Client: What chemical problem does this site on the leucine-responsive regulatory protein from the Terrabacteria group pose?

Consultant: It combines a greasy helical face with a strand whose backbone offers hydrogen bonds, and charged residues lie nearby. A binder has to cover nonpolar surface without leaving buried polar groups unpaired.

Client: The target sequence is: MASIELDKKDRKILGILQRRGNIPNNELAELVNLSPSTCLRRVRRLEELGVIRGYVALLDAEKVGRSLCVFVRVKLDHKSRADVERFEQEVLKYPEVTECHVVMGEDDFLLKIMVADLNDFQKFLLDHLTAIPGLSTVISSAVLRQVKSTTELLV

My starting design, a 66-residue minibinder, is: MDEIELLEALIRIMIAIKNKGKWDESSPGVEFYDEETYKKFLAAIKDEEVKKEAEASYRRAKEREQ

Computed backbone of the complex, before any changes:
């Protein structure tokens, strides 16, 4: 029902854009064997349809001073819709949280936290996360080494 | 920072937040990479409060594997 028909040219465009979002349109068109005007029209359509959600720069976390990555698992005392929504709304406020997922299993949420160091992690937990009422579990797993992290999706 | 130092720091952070609410038996907590790391940690740490919290964290993680 959310299916959007993507042809082979659309898929090739998306593949290239996921790796080179700032590619000039003429170069993109050449790579996918389309005229520049046709290529531009297809890209604009993919944007209008929301297949392309936007364009962002990808940063090296260590070079920008966010070297510590911690995954935090959170369980709520009560899983009412209101309790879940309250947690979600609070988490949306915190730039330290780069991902927050509602998950199946023992815990309710899985958070990815990016901070400079352990002092900043402690401050985040004390000032923000633990101030949210109704938490029964907070389990931290520090990332020792990031083997792979990509935004690319197969199309 | 080596893994033992990181684990100790994380556990001390968990201790600091422990009185902020009603928690499960071993929460707040930290995951250990494996049993070998856990045993190395316990052997290296002198602070009994840190050891106690580490043991609670490890016990909870083992129970969750069921």
């Amino acid at each position: 029902m959310a299916s959007i028909e993507l042809d082979k040219k659309d898929r090739k465009i998306l593949g290239i854009l996921q790796r080179r979002g700032n590619i000039p349109n003429n170069e993109l068109a050449e790579l996918v064997n389309l005229s520049p005007s046709t290529c531009l029209r297809r890209v604009r359509r993919l944007e209008e349809l929301g297949v392309i959600r936007g364009y962002v720069a990808l940063l090296d976390a260590e070079k920008v001073g966010r070297s510590l990555c911690v995954f935090v698992r959170v369980k709520l005392d009560h899983k009412s819709r209101a309790d879940v929504e309250r947690f979600e709304q609070e988490v949306l406020k915190y730039p330290e949280v780069t991902e927050c997922h509602v998950v199946m299993g023992e815990d309710d949420f899985l958070l990815k936290i990016m901070v400079a160091d352990l002092n900043d992690f402690q401050k985040f937990l004390l000032d923000h996360l633990t101030a949210i009422p109704g938490l029964s579990t907070v389990i931290s797993s520090a990332v020792l080494r990031q083997v792979k992290s990509t935004t690319e999706l197969l199309v | 920072m080596d893994e033992i130092e990181l684990l100790e720091a994380l556990i001390r952070i968990m201790i600091a937040i422990k009185n902020k609410g009603k928690w499960d038996e071993s929460s707040p907590g930290v995951e250990f990479y494996d049993e070998e790391t856990y045993k190395k940690f316990l052997a290296a740490i002198k602070d009994e409060e840190v050891k106690k919290e580490a043991e609670a964290s490890y016990r909870r993680a083992k129970e969750r594997e069921q």

How do they meet?

Consultant: All structures and binding effects here are computed, not measured. The binder's first helix lies against the target's helical face, from Leu118 to Thr130. A binder loop and first strand follow target residues Leu135 to Ser141, and the third helix reaches target Glu106 and Asp107. Each step makes substitutions in the binder and is compared with the running best, initially your starting design.

Client: What happens with p.Leu10Ala/p.Gly29Arg?

Consultant: It scores far below the start. Binder Leu10, in the first helix, originally rests on target Leu118 and Phe121, while binder Gly29 pairs with the backbone of target Val138 and Ser140. The variant has no reliable predicted placement. Lost nonpolar bulk or an awkward new charge could be responsible.

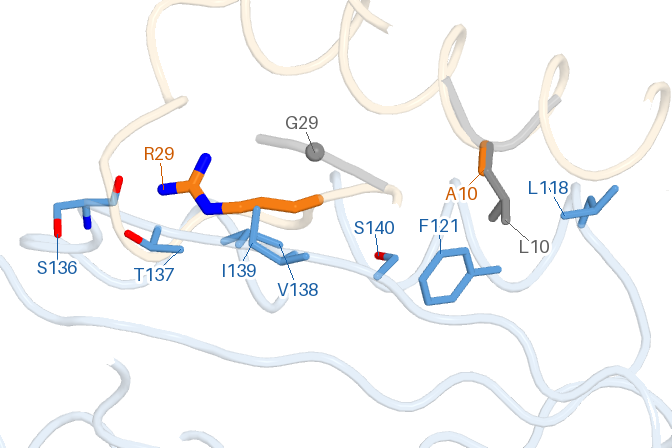
The p.Leu10Ala/p.Gly29Arg variant is overlaid on the earlier pose, with old side chains gray, new ones orange and target residues, including Leu118, Phe121 and Val138, blue. The close-ups each come from a single predicted structure, whose polar contacts are dashed; only those that persist from model to model count as bonds in the text.

Client: And p.Ser27Leu, in the loop?

Consultant: The calculation favors it, so it becomes the running best. Serine touches target Thr137 and hydrogen-bonds to the Val138 backbone. Leucine spreads across target Leu135, Ser136, Thr137 and Val138, and bonds to Val138 through its own backbone. It probably helps by covering more of the strand while keeping that backbone paired.

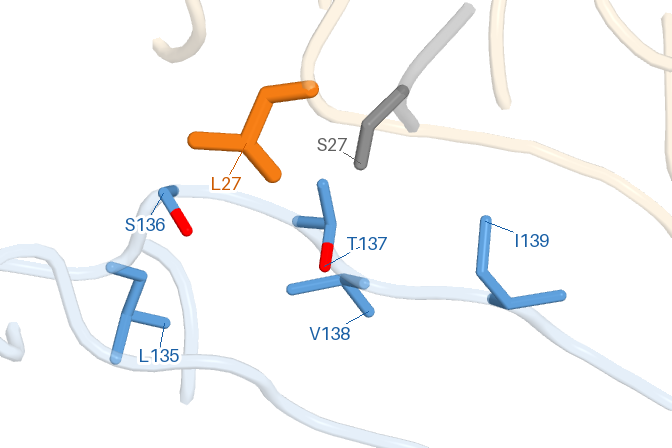
The p.Ser27Leu substitution is shown beside target Leu135 through Ile139.

Client: How does p.Glu65Asn fare, in the third helix?

Consultant: It scores below the running best and is dropped. Glutamate has no persistent target partner, whereas asparagine hydrogen-bonds to target Arg73. That contact doesn't explain the decline, but it shows that an added hydrogen bond need not improve a design.

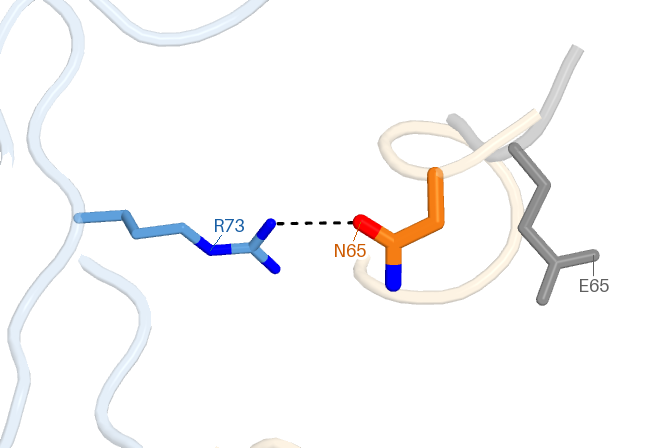
The p.Glu65Asn substitution appears with target Arg73.

Client: What about p.Leu10Val/p.Pro28Val?

Consultant: The pair is strongly disfavored. Beforehand, binder Leu10 meets target Leu118 and Phe121, and binder Pro28, in the strand, grazes target Val138. Afterward, the binder cannot be placed with confidence. Valine may be too short to replace leucine, though losing proline's backbone constraint could also matter.

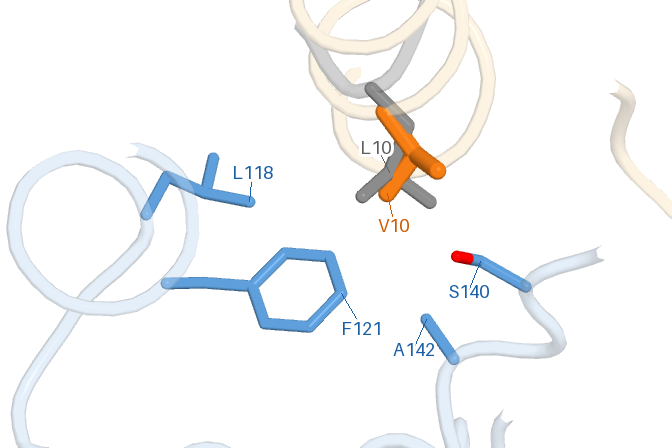
The p.Leu10Val substitution is drawn with target Leu118, Phe121, Ser140 and Ala142.

Client: Where does p.Ile17Leu/p.Ser26Ala land?

Consultant: Below the running best. In the first helix, Leu17 keeps isoleucine's contacts with target Leu125 and Leu126 and adds Gln122 and Thr130. In the binder loop, Ala26 brushes target Val138, where serine had no regular partner. However, binder Ala9, Trp23 and Leu27 lose target Leu118, Leu125 and Leu135, respectively, so the local gains may cost packing elsewhere.

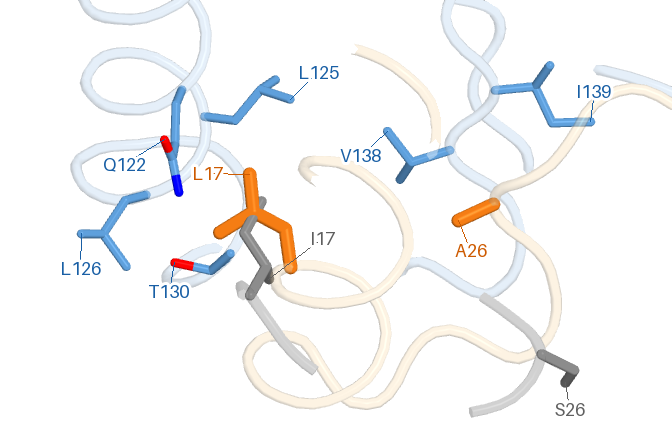
The p.Ile17Leu/p.Ser26Ala pair appears with target residues including Gln122, Leu125, Leu126 and Val138.

Client: What does p.Gly29Leu/p.Ala61Val do?

Consultant: It is predicted to stabilize the complex, and both substitutions are carried forward. Binder Leu29 retains glycine's backbone hydrogen bonds to target Val138 and Ser140 and adds a side chain against Ile139. In the third helix, binder Val61 reaches that same isoleucine, which alanine did not, and binder Arg64 joins them. Burying this nonpolar target residue plausibly explains the gain, although neither substitution can take sole credit.

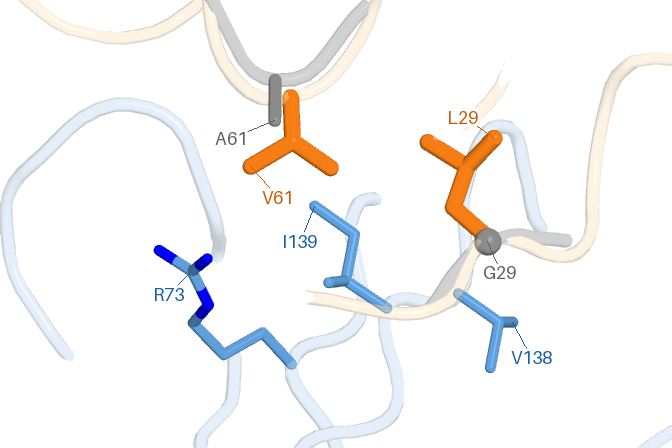
The p.Gly29Leu/p.Ala61Val pair is shown with target Arg73, Val138 and Ile139.

Client: And p.Trp23Phe, in the loop?

Consultant: The calculation disfavors it. Tryptophan spans target Leu129, Thr130, Leu135 and Val138, bridging helix and strand. Phenylalanine keeps only Thr130, suggesting that its smaller ring cannot cover the gap.

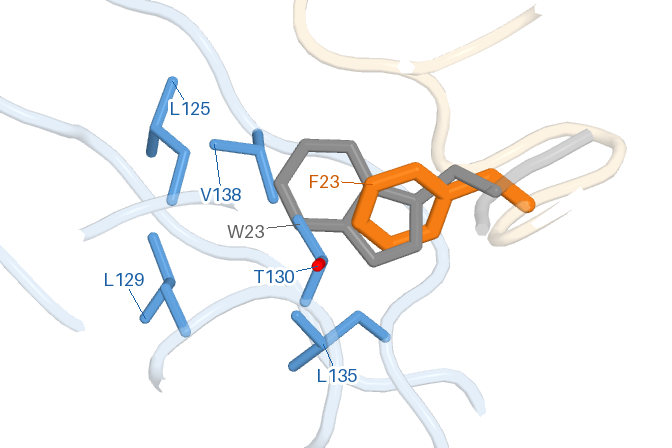
The p.Trp23Phe substitution is drawn among target Leu125, Leu129, Thr130, Leu135 and Val138.

Client: How about p.Ser26Ala/p.Glu65Asn?

Consultant: It scores about level with the running best and isn't kept. Neither original residue holds a steady contact. Binder Ala26 now lies against target Leu135, and binder Asn65 skims target Arg73, but binder Leu27 loses target Leu135 and Ser136. The loop seems to trade one contact for another.

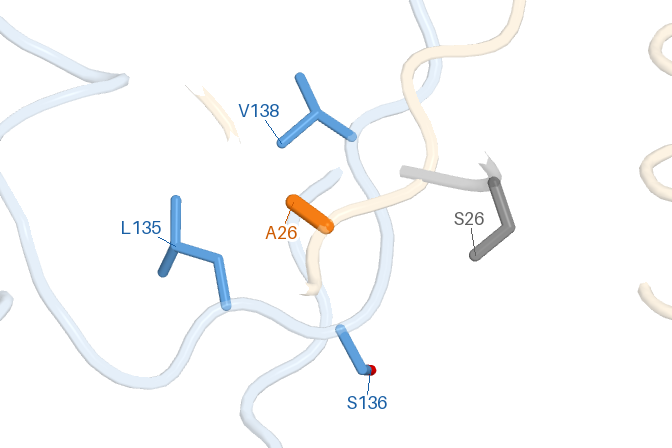
The p.Ser26Ala substitution appears near target Leu135, Ser136 and Val138, with the old binder overlaid on the new pose.

Client: What comes of p.Ala9Gly/p.Glu65Asn?

Consultant: This step scores above the running best, and both substitutions stay. In the first helix, Gly9 only grazes target Leu118, against which alanine sat, and binder position 65 has no lasting contact before or after. These contacts don't account for the improvement. Although p.Glu65Asn alone was disfavored, that was in an earlier design, so glycine's contribution isn't isolated.

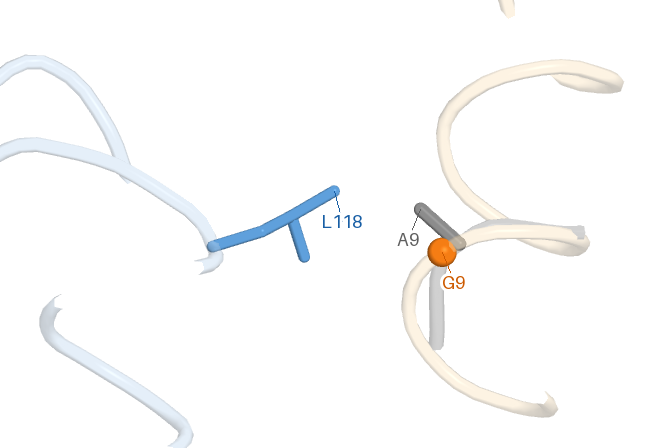
The p.Ala9Gly substitution is shown next to target Leu118.

Client: What about p.Ile17Leu/p.Trp23Phe?

Consultant: It is predicted to destabilize the complex greatly. Binder position 17 still touches target Leu125 and Leu126, but the ring at binder position 23 gives up target Leu129 and Val138, retaining Thr130. The contacts point toward the smaller ring, though this pair alone cannot assign the loss.

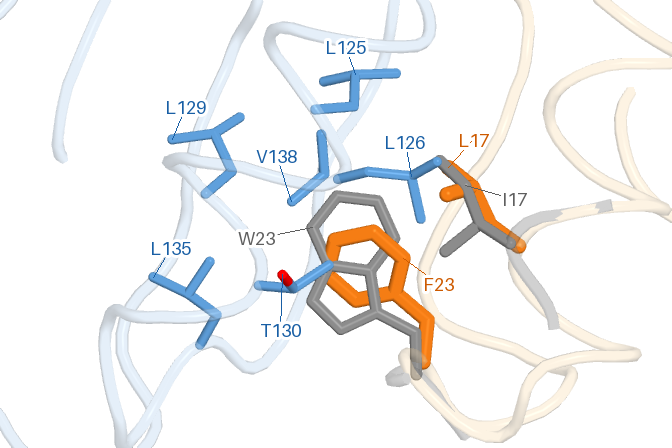
The p.Ile17Leu/p.Trp23Phe pair appears with target residues including Leu125, Leu126, Leu129 and Val138.

Client: And p.Trp23Phe alone, on this running best?

Consultant: It scores far below. Phenylalanine again loses target Leu129 and Val138, and neighboring binder Lys22 comes away from target Thr130. This substitution is enough for a large predicted penalty, probably because tryptophan's broad double ring both fills the space and positions the loop.

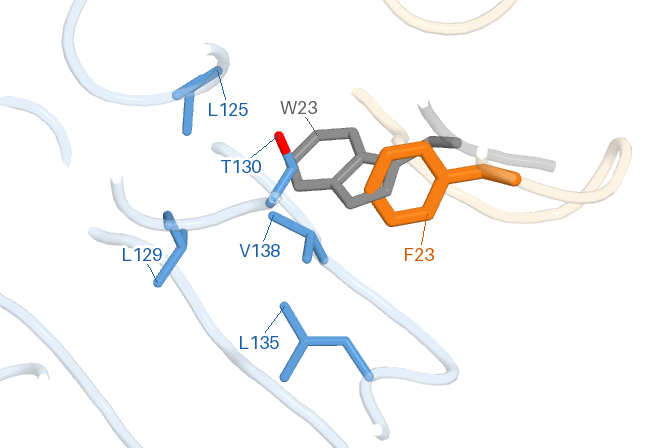
The p.Trp23Phe substitution is shown with target Leu125, Leu129, Thr130, Leu135 and Val138.

Client: Then what does p.Ile17Leu do alone?

Consultant: It is disfavored too, though less severely. Both isomers contact target Leu125 and Leu126, while binder Lys22 replaces binder Lys20 against Leu126. The contacts say little about why. Isoleucine branches closer to the backbone, and that shape may fit better here.

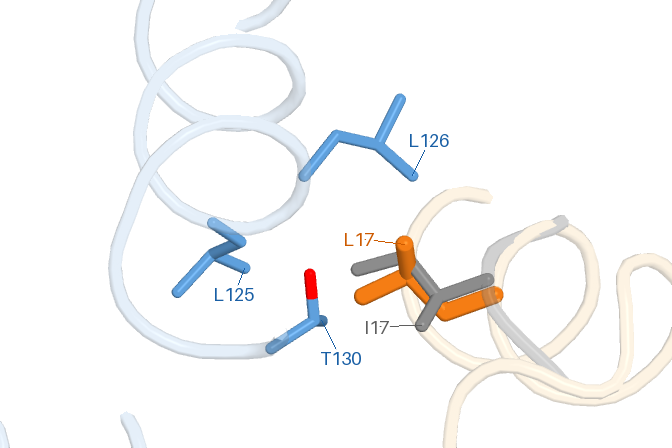
The p.Ile17Leu substitution is drawn beside target Leu125, Leu126 and Thr130.

Client: How does p.Glu3Lys/p.Leu27Lys compare?

Consultant: It falls far below the running best. Binder position 3, early in the first helix, touches target Leu144 with either charge. Binder Lys27 hydrogen-bonds to the target Leu135 backbone and touches Ser136, but loses leucine's packing on Thr137 and Val138 and its backbone bond to Val138. Binder Trp23 also loses target Leu129. A displaced loop is a likely cause, though the charge reversal may contribute.

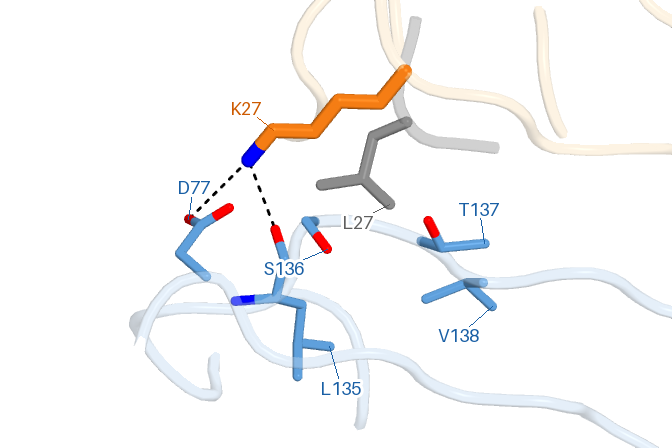
The p.Leu27Lys substitution appears with target Asp77 and Leu135 through Val138.

Client: What happens with p.Leu10His/p.Glu31Gln?

Consultant: The calculation strongly disfavors it. Binder His10 keeps target Phe121 and hydrogen-bonds to Ser140, but leaves Leu118. In the binder strand, Gln31 preserves the backbone bond to target Ser140, yet the salt bridge to Arg73 becomes a hydrogen bond and the hydrogen bond to Ser141 disappears. A polar ring in a greasy patch and a lost charge pair could each be costly.

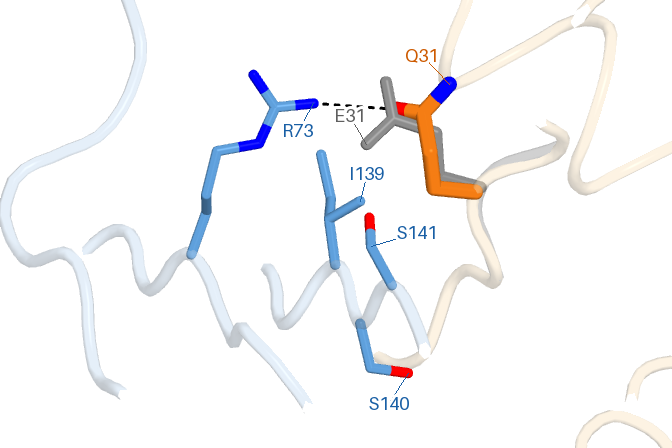
The p.Glu31Gln substitution is shown with target Arg73, Ile139, Ser140 and Ser141.

Client: And p.Ile13Leu/p.Leu27Tyr?

Consultant: A large destabilization is predicted. In the first helix, Leu13 keeps target Gln122 but exchanges Leu118 for Phe121. Binder Tyr27 makes only a backbone bond to target Ser136, giving up leucine's packing along the strand and its bond to Val138. Tyrosine may be too bulky there, but the two effects aren't separated.

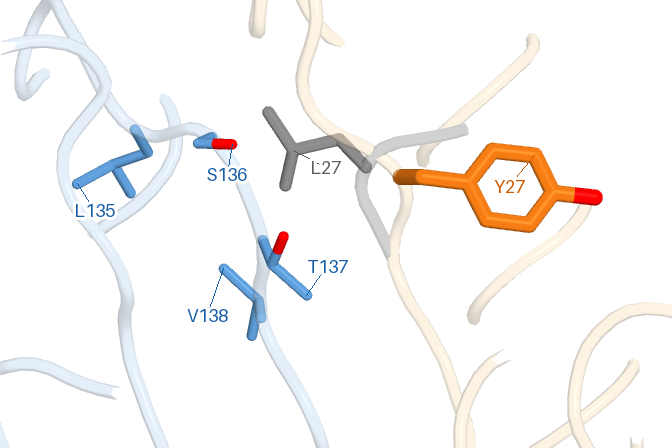
The p.Leu27Tyr substitution is drawn alongside target Leu135 through Val138.

Client: What about p.Glu3Asp/p.Gly9Ser, both in the first helix?

Consultant: That scores far below the running best. Binder Asp3 still meets target Leu144, binder Ser9 contacts target Leu118 more fully than glycine, and binder Met14 gains target Leu125. The contacts offer no explanation for so large a drop.

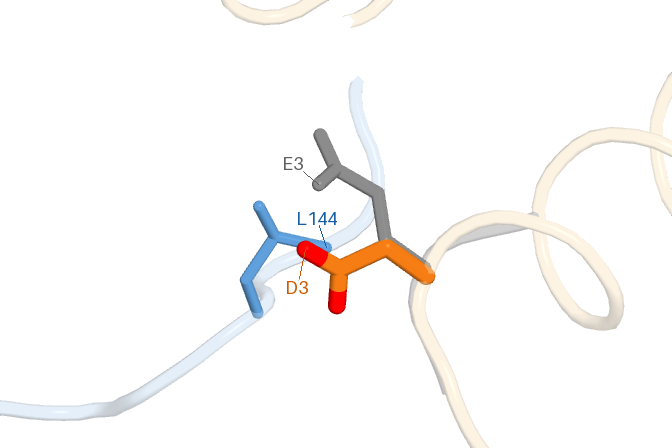
The p.Glu3Asp substitution appears beside target Leu144.

Client: How does p.Trp23Phe/p.Arg64Ile fare?

Consultant: It is disfavored. Binder Phe23 again holds only target Thr130. In the third helix, Ile64 keeps target Ile139 but loses arginine's contacts with Glu106 and Thr137 and its salt bridge to Asp107, while binder Asn65 gains a hydrogen bond to target Arg73. The decline is smaller than with p.Trp23Phe alone on this design, so that salt bridge may be dispensable.

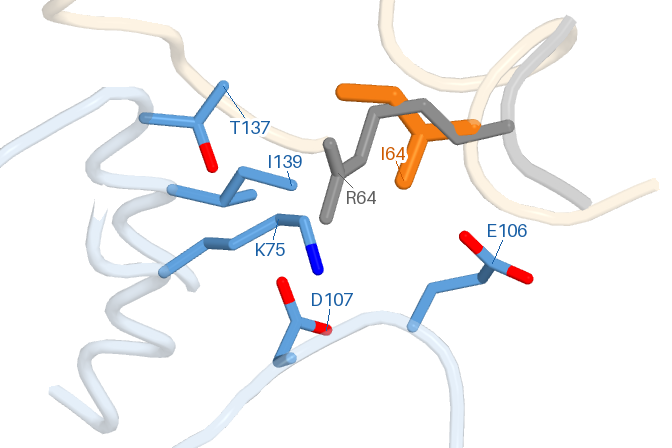
The p.Arg64Ile substitution is shown with target Lys75, Glu106, Asp107, Thr137 and Ile139.

Client: Which design is best overall?

Consultant: The one carrying p.Ala9Gly/p.Ser27Leu/p.Gly29Leu/p.Ala61Val/p.Glu65Asn. It scores far above the start, and its interface is predicted with confidence. Its sequence is: MDEIELLEGLIRIMIAIKNKGKWDESLPLVEFYDEETYKKFLAAIKDEEVKKEAEASYRRVKERNQ

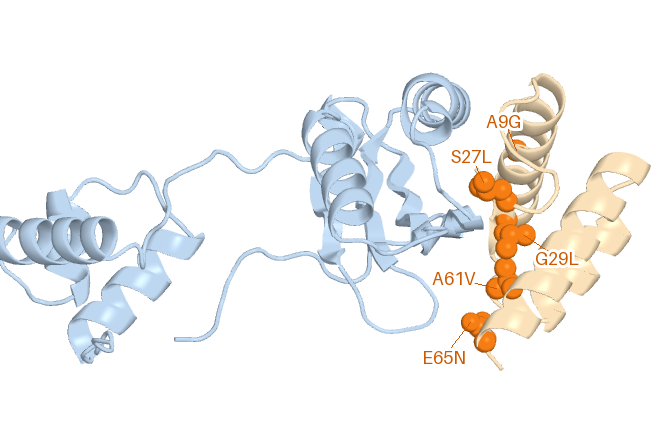
The whole final complex is shown with the target pale blue, the binder pale orange and side chains that differ from the start as orange spheres.

Client: So what does this target want from a binder?

Consultant: The predictions favor well-fitted nonpolar side chains around a paired backbone. The clearest evidence comes from single substitutions in the binder: Leu27 along target Leu135 to Val138, Trp23 between target Leu129 and Val138, and Ile17 against target Leu125 and Leu126.

Paired substitutions suggest keeping binder Leu10 and Ile13 around target Leu118, and binder Glu31 opposite target Arg73. They also favor Leu29 with Val61 in the binder, although only Leu29 of that pair retains a steady contact with target Ile139 in the final model. Binder Gly9 and Asn65 are favored together for no evident reason. The preferred design keeps backbone hydrogen bonds from binder positions 27, 29 and 31 to target Val138 and Ser140.

The calculations argue against a smaller ring at binder position 23 or leucine at 17 and, less directly, against small or polar residues at 10, lysine or tyrosine at 27, arginine at 29 and replacing Glu3. An extra contact is no guarantee of a better prediction, especially when existing packing is lost to make it.